Recognition of a Robiginitomaculum toxin by a nanobody

The starting design was a 120-residue nanobody (VHH), set against helices and strands of a toxin from Robiginitomaculum sp. All complexes were modelled, so structures and binding outcomes alike were predictions rather than measurements.

Target, possibly one domain of the toxin: MVLNLKISDYAKSQIKGIADYGRKHWGELQSDEYVNDLFGVLEMLQQYPNAGRLFEYDWAHFVNEKIYLFPNNSHQIFYLVSENAVEIIAIGGSWQLPENVLP

Starting binder: DVQLVESGGGLVQAGGSLGLSCAASGTIAKYNEMGWYRQAPGKQREMVATSNTSGYIEYADSAKGRFTISRDNAKNTVYLQMNSLKPEDTAVYYCNYEPLGGAAAGAEYWGQGTQVTVSS

In silico complex, binder last:
């Protein structure tokens, strides 16, 4: 069964930032391709929600929640898994510390 | 660019039903979210229901159990079936479209709004 994909408002703003950065530095075509590939990874997580590794620190906004982390190219994807959805809670640079990416 | 065409508003007695529709046309992003918001006189605009292209649906507490959002991805159209209407549901209902990818990612597109009036 494929879970639904929820994207938090916080993660939506981060995706916009990724797209804007790409447009400015690579041009529209390459930025669109990168963002489409990113969504391809999100779709893969819908099918394989356990593909990421467990992020083992408690986080103030997600107490008692299992946060998963999946690396993607130069970014890292943080997400939660429920019975009916994968929720993308943050996306940031792979070089960033989680506390600088998570809400 | 994107245009939104809303329909289905009107006047109805309390306890009645109305169906709203909103068709998006133009350059539609493959990954997007559409939904319904409403604004009553003197109040801020609030979310009623949203649906994304993967099938994830969210309802405001005030809509749960009475309203149903549905989506036709082939027509880029979102529907809101409103049952058991109350005078408190009186508002202008706005369609929202948000591309989640592409050059316009994060942009917000709004319909002109359709009036729903529920008399007691």
């Amino acid at each position: 069964m494929v879970l639904n994909l929820k994207i938090s408002d916080y993660a939506k703003s981060q995706i916009k930032g990724i797209a804007d950065y790409g447009r400015k530095h690579w041009g529209e075509l390459q930025s669109d391709e990168y963002v489409n590939d990113l969504f391809g990874v999100l779709e893969m997580l819908q099918q394989y929600p356990n593909a990421g590794r467990l992020f083992e620190y408690d986080w103030a906004h997600f107490v008692n929640e299992k946060i998963y982390l999946f690396p993607n190219n130069s970014h890292q994807i943080f997400y939660l898994v429920s019975e009916n959805a994968v929720e993308i809670i943050a996306i940031g640079g792979s070089w960033q510390l989680p506390e600088n990416v998570l809400p | 660019d994107v245009q939104l065409v809303e329909s289905g508003g009107g006047l109805v007695q309390a306890g009645g039903s109305l169906g709203l529709s909103c068709a998006a046309s133009g350059t539609i992003a493959k990954y997007n979210e559409m939904g319904w918001y409403r604004q009553a006189p003197g109040k801020q605009r609030e979310m009623v229901a949203t649906s994304n292209t993967s099938g994830y649906i969210e309802y405001a507490d005030s809509a749960k159990g009475r309203f149903t959002i549905s989506r036709d991805n082939a027509k880029n159209t979102v529907y809101l079936q409103m049952n058991s209407l109350k005078p408190e549901d009186t508002a202008v209902y706005y369609c929202n479209y948000e591309p989640l990818g592409g050059a316009a990612a994060g942009a917000e597109y709004w319909g002109q709004g359709t009036q729903v009036t529920v008399s007691s």

Numbering ran sequentially along each chain, not by an antibody scheme. The binder's CDR1 met target Phe39 and Glu43, while CDR2 lay along the strand containing target Leu5. Binder Glu33 and Glu98 formed salt bridges with target Lys12, and the backbone of Ala103, in CDR3, hydrogen-bonded to target Arg23 and Asp32. Each candidate was compared with the parent sequence, the best design up to that point.

1. The substitution p.Tyr56Phe altered a CDR2 ring that packed against target Asn4, Lys6 and Ala85. The predicted outcome for binding was a decline. Phenylalanine kept only Lys6, suggesting that the hydroxyl helped seat the ring.

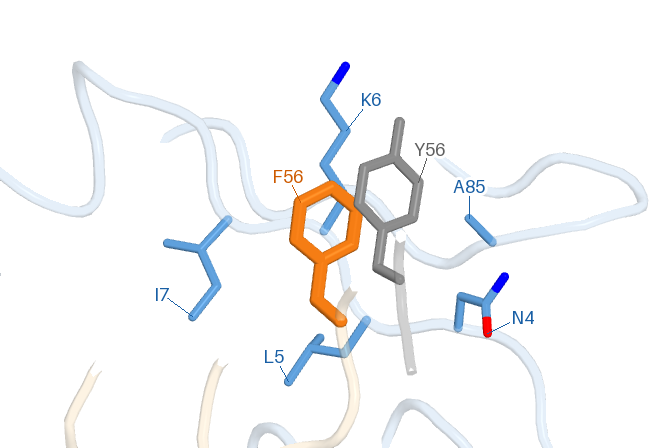
Substitution p.Tyr56Phe near target Asn4, Lys6 and Ala85, with the old side chain gray, the new one orange and target residues blue. These views use one predicted model apiece and draw its polar contacts as dashes; the description keeps to bonds found in a majority of the models.

2. Binder Tyr31 rested on target Phe39 and Glu43, hydrogen-bonding to the latter. With p.Tyr31Met, predicted binding appeared diminished. Methionine retained only Phe39, and its flexible chain was probably a poor replacement for a flat ring.

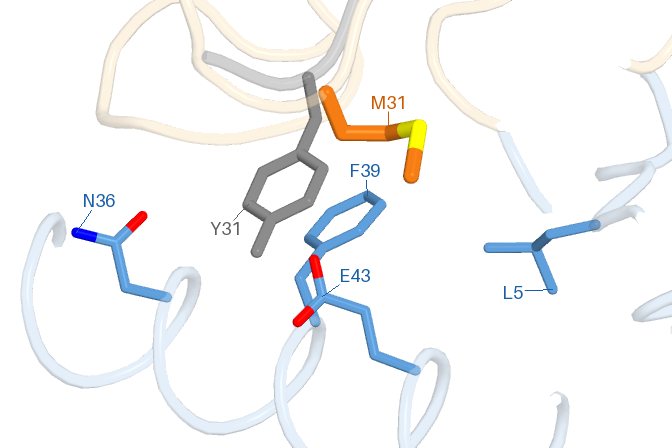
Substitution p.Tyr31Met near target Phe39 and Glu43.

3. Candidate p.Gly101Gln changed a CDR3 glycine that grazed target Val35 and Phe39. Against the parent sequence, predicted binding was about equivalent. Glutamine hydrogen-bonded to target Asn36, perhaps only repaying the cost of displacing water, and was not retained.

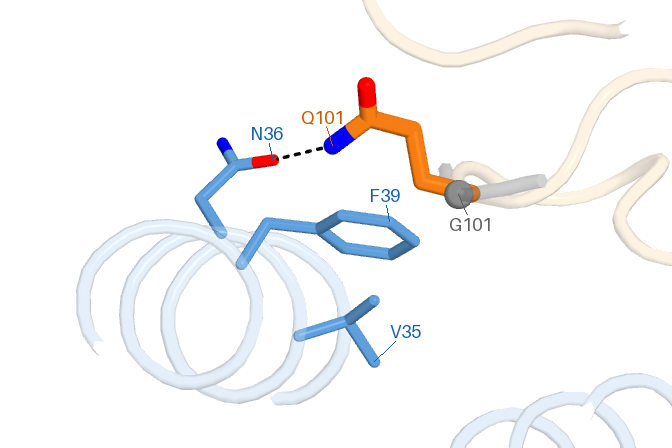
Substitution p.Gly101Gln near target Val35, Asn36 and Phe39.

4. In p.Asn52Tyr/p.Gly101Ser/p.Ala103Ile, the glycine changed alongside residues that hydrogen-bonded to the target: Asn52 to the Leu5 backbone, and Ala103 to Arg23 and Asp32. Modelled binding was weaker than the parent's. Tyr52 packed on target Leu5, Ile7 and Phe39 and bonded to Glu43, Ile103 met target Glu28, and Ser101 made only glancing contact. The original bonds vanished, as did those of binder Tyr31 and Ser54, a loss that may have outweighed the new packing.

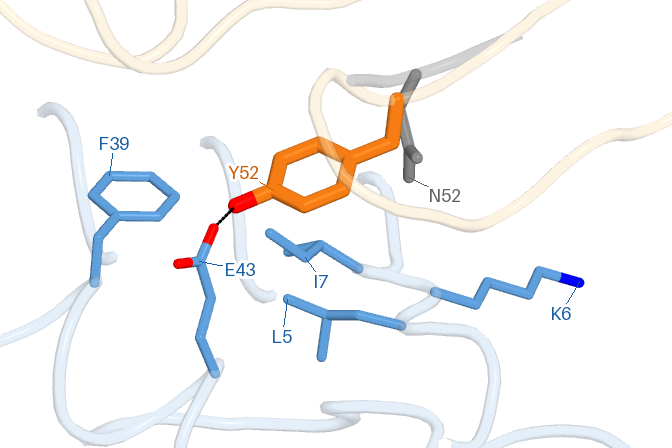
Substitution p.Asn52Tyr near target Leu5, Ile7, Phe39 and Glu43.

5. With p.Tyr56Val, a small branched side chain replaced the ring lying on target Asn4, Lys6 and Ala85. The binder was predicted to engage far less readily. No reliable placement emerged, and valine was plausibly too short to cover that surface.

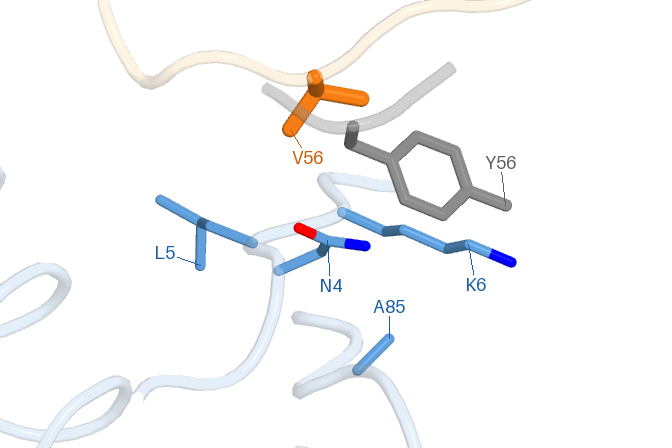
Substitution p.Tyr56Val near target Asn4, Lys6 and Ala85.

6. Binder Gly106, in CDR3, only brushed target Lys16. Edited by p.Gly106Phe, the nanobody was expected to bind less strongly. The ring packed on target Lys12, Ile15 and Lys16, but binder Leu100 lost Lys12, suggesting that the added bulk disturbed existing packing.

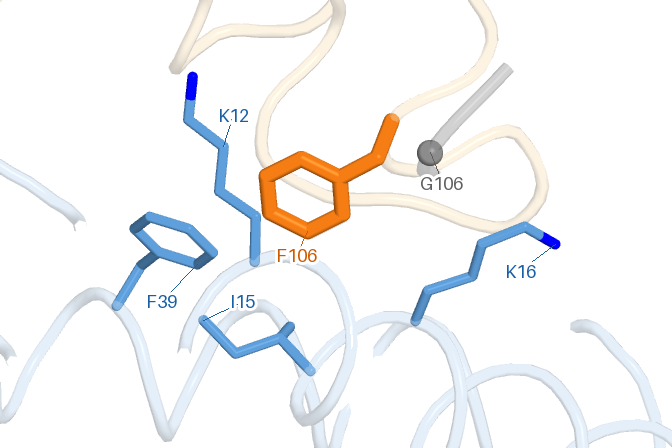
Substitution p.Gly106Phe near target Lys12, Ile15 and Lys16.

7. Candidate p.Tyr31Gly/p.Asn52Val/p.Tyr56Lys replaced the binder's partners for target Phe39 and Glu43, for the Leu5 backbone, and for Asn4, Lys6 and Ala85. The computed outcome was a large decline. The model found no dependable binding position, presumably because several supports went together.

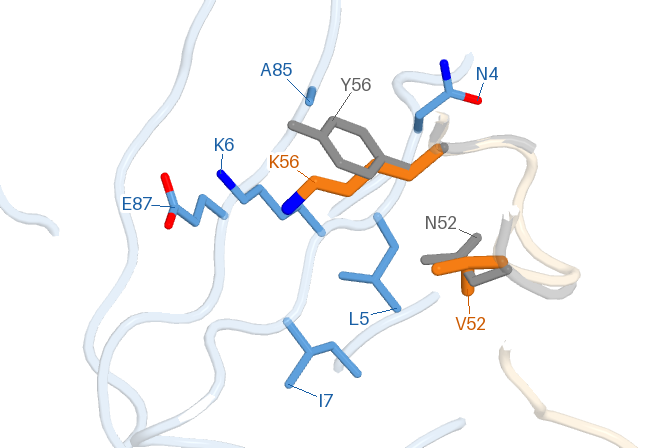
Substitutions p.Tyr56Lys and p.Asn52Val, laid onto the earlier design's pose, near target Asn4, Leu5, Lys6 and Ala85.

8. Candidate p.Asn52Ser/p.Gly101Asp/p.Ala103Gln revisited the residues that bonded to target Leu5, skimmed Val35 and Phe39, and bonded to Arg23 and Asp32. In their presence, the substitutions left predicted binding diminished. Ser52 scarcely reached Leu5, Asp101 remained peripheral, and Gln103 met target Glu28 and kept Arg23 but lost Asp32. The missing hydrogen bonds were a likely cause, though no substitution could be singled out.

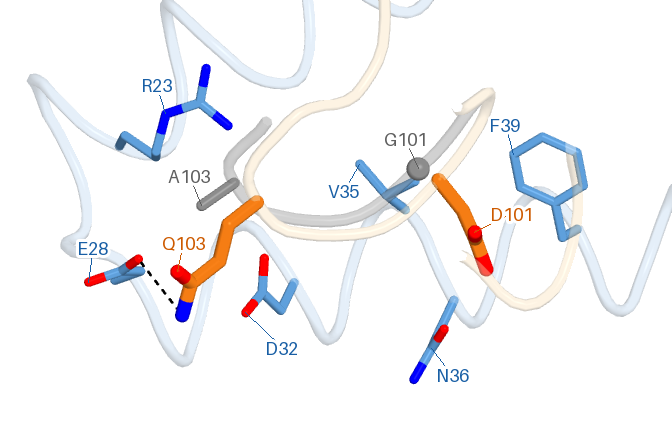
Substitutions p.Ala103Gln and p.Gly101Asp near target Arg23, Glu28, Asp32 and Asn36.

9. The substitution p.Gly102Ser fell where CDR3 lightly touched target Ala19, Asp32 and Val35. Relative to the parent, predicted binding was better, and this became the parent sequence. Serine touched the same residues just as lightly, but binder Ala103 gained packing on target Ser31, hinting at a subtle adjustment of the loop.

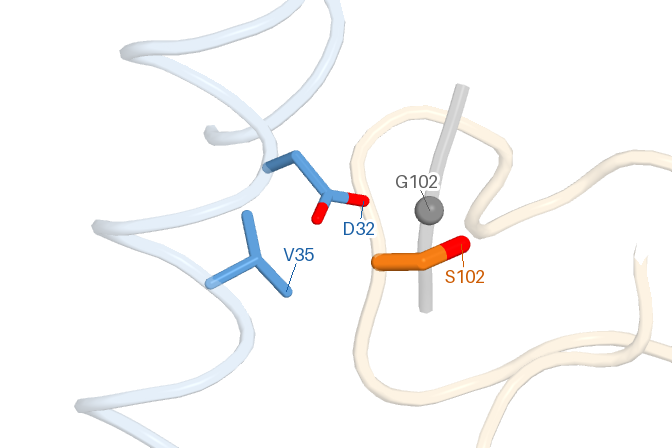
Substitution p.Gly102Ser near target Asp32 and Val35.

10. Candidate p.Glu33Gln neutralized a CDR1 residue salt-bridged to target Lys12. Its modelled binding was on par with the parent's, and Glu33 stayed. Glutamine hydrogen-bonded to the lysine, which apparently sufficed while binder Glu98 still offered a negative charge.

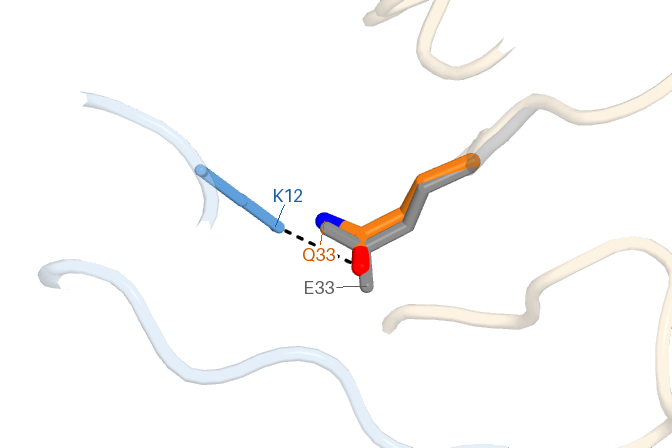
Substitution p.Glu33Gln beside target Lys12.

11. Binder Leu100 packed on target Lys12 and Phe39. Carrying p.Leu100Met, the nanobody was predicted to bind far less readily. Methionine kept both, added target Ile7, and binder Glu98 gained a salt bridge to target Lys16. However, binder Ala103 lost packing on target Arg23 and Ser31 and its bond to Asp32, so the longer chain may have shifted CDR3.

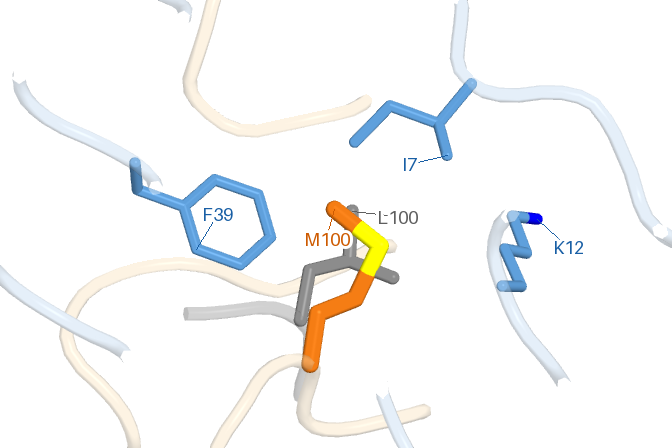
Substitution p.Leu100Met near target Ile7, Lys12 and Phe39.

12. The substitution p.Gly106Arg put a long cation in place of the glycine skimming target Lys16. So edited, the binder was expected to bind much less strongly. Salt bridges formed from Arg106 to target Glu28 and from Glu98 to target Lys16, but binder Ala103 lost target Arg23 and Ser31. As with phenylalanine, bulk here seemed to unsettle the loop.

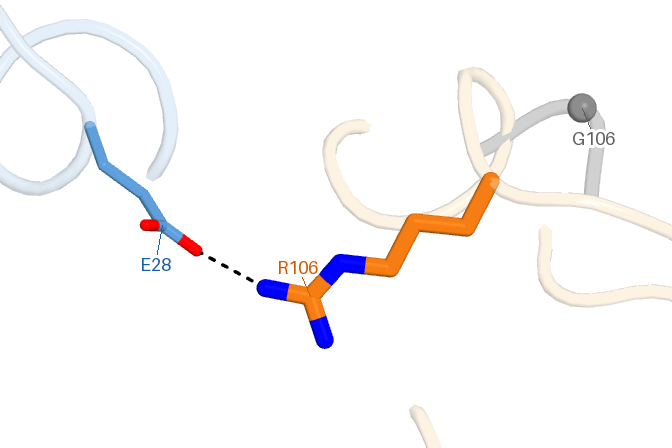
Substitution p.Gly106Arg near target Glu28, with the old binder laid onto the new pose.

13. The substitution p.Tyr56Phe was made in the Ser102 parent, where the tyrosine lay on target Asn4, Leu5, Lys6 and Ala85. The predicted outcome was again a decline. Phenylalanine kept all these partners, so the contacts did not explain the preference for the hydroxyl.

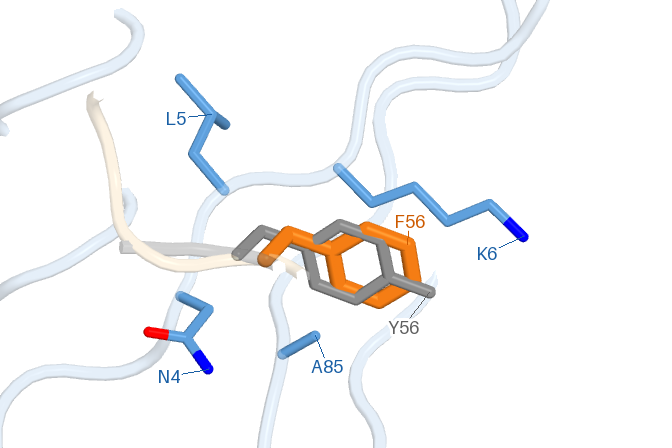
Substitution p.Tyr56Phe near target Asn4, Leu5, Lys6 and Ala85.

14. Binder Tyr31 at this stage packed on target Phe39 and hydrogen-bonded to Glu43. With p.Tyr31Phe, predicted binding appeared enhanced, giving a new parent sequence. Phenylalanine gave up the bond and packed on target Leu5, Ile7 and Phe39. Taken with the methionine result, this suggested that the nonpolar patch favored an aromatic ring and needed no hydroxyl.

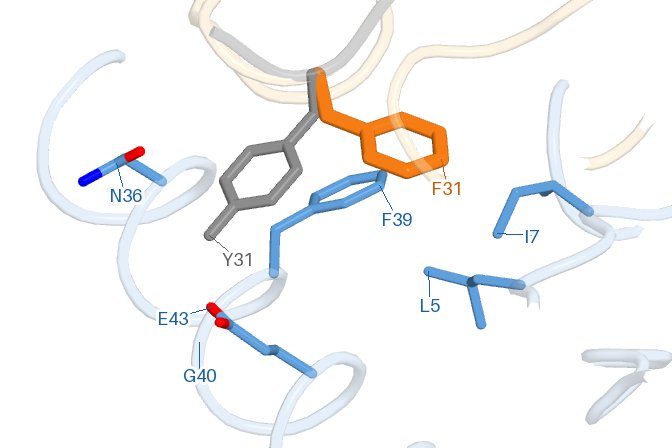
Substitution p.Tyr31Phe near target Leu5, Ile7, Phe39 and Glu43.

15. Candidate p.Glu58Asp/p.Ser102Gly/p.Ala105Val changed a CDR2 glutamate with no steady partner, the serine grazing target Ala19, Asp32 and Val35, and an alanine packed on target Ile15. Against the parent, computed binding was worse. Asp58 stayed free and Gly102 touched lightly, while Val105 spread over target Ile15, Lys16 and Ala19 and bonded through its backbone to Arg23. Binder Glu98 gained target Lys16, but Ala103 lost target Arg23 and Ser31, again suggesting a displaced loop, with no single substitution shown to be responsible.

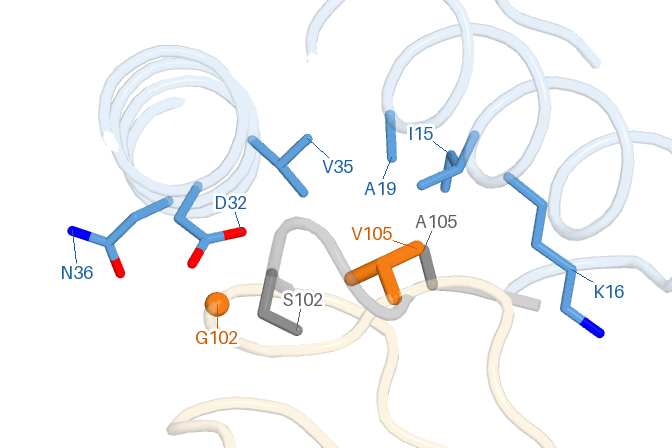
Substitutions p.Ala105Val and p.Ser102Gly near target Ile15, Lys16, Ala19 and Asp32.

16. Candidate p.Ala105Asp placed a charge where the binder's methyl group met target Ile15. Its modelled binding was far weaker than the parent's. Aspartate found no lasting partner, binder Leu100 lost target Phe39, and binder Ala103 lost target Ser31. A carboxylate probably could not settle against the nonpolar isoleucine.

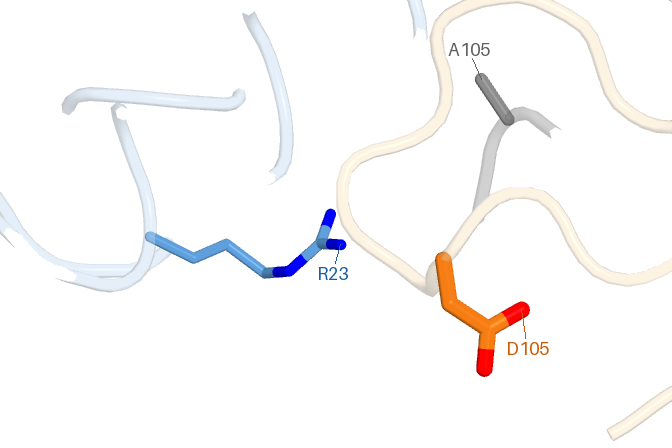
Substitution p.Ala105Asp near target Arg23, with the old binder laid onto the new pose.

17. In p.Ser54Leu/p.Pro99Val/p.Ser102Gly, the replaced Ser54 had packed on target Asn4 and Leu5 and bonded to the Leu5 backbone, Pro99 had no steady partner, and Ser102 made only light contact. The binder was predicted to engage more readily, and all three substitutions were kept. Leu54 packed on target Leu5, Phe39, Glu43 and Gln46, its backbone bonding to Gln46 and the Leu5 backbone. The Gly102 backbone bonded to target Asn36, while Val99 stayed free. Binder Phe31 traded target Leu5 for Asn36 and Glu43, and Tyr56 gained Leu5. Leucine bridging strand and helix was a plausible source of the gain, but was never tested alone.

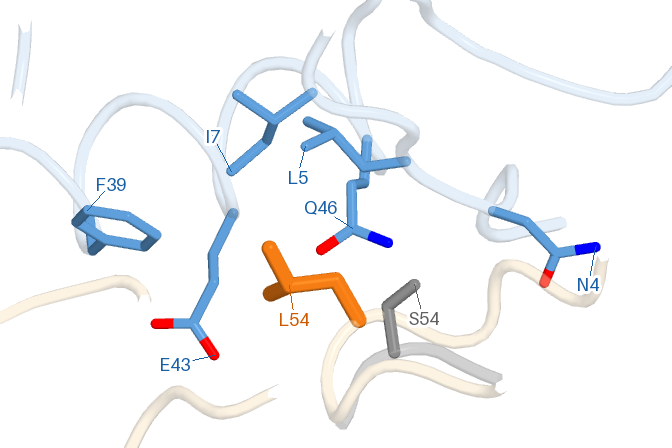
Substitution p.Ser54Leu near target Leu5, Phe39, Glu43 and Gln46.

This candidate was the best overall, with a confidently modelled interface and predicted binding far better than the starting design's. It carried p.Tyr31Phe/p.Ser54Leu/p.Pro99Val, position 102 having returned to glycine.

Final binder: DVQLVESGGGLVQAGGSLGLSCAASGTIAKFNEMGWYRQAPGKQREMVATSNTLGYIEYADSAKGRFTISRDNAKNTVYLQMNSLKPEDTAVYYCNYEVLGGAAAGAEYWGQGTQVTVSS

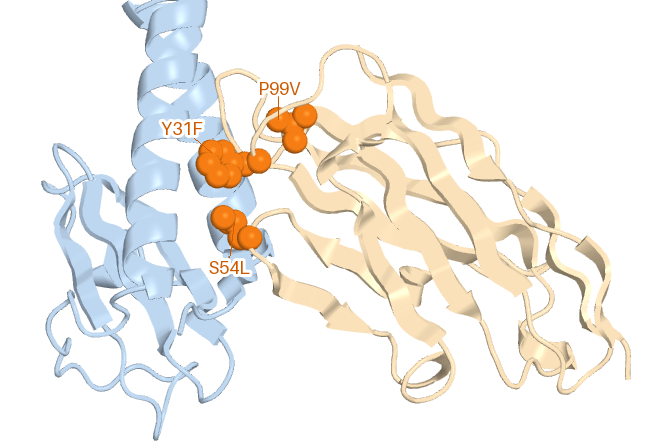
The final complex, with the target pale blue, the binder pale orange and side chains differing from the start as orange spheres.

The predictions favored nonpolar cover for target Phe39 and its surroundings: phenylalanine at binder position 31, leucine at 100 and, less certainly, leucine at 54. Along the target's Leu5 strand, they favored tyrosine at binder position 56 and preserved backbone hydrogen bonds, including that from Asn52. Target Lys12 was served by binder Glu98 and by either glutamate or glutamine at 33. In CDR3, small residues fared best: glycine or serine at 102, alanine at 103 and 105, and glycine at 106. The changes to avoid were removal of the rings at 31 or 56, a negative charge facing target Ile15, and extra bulk or length that bought new contacts at the expense of existing packing or of Ala103's hold on target Arg23, Ser31 and Asp32.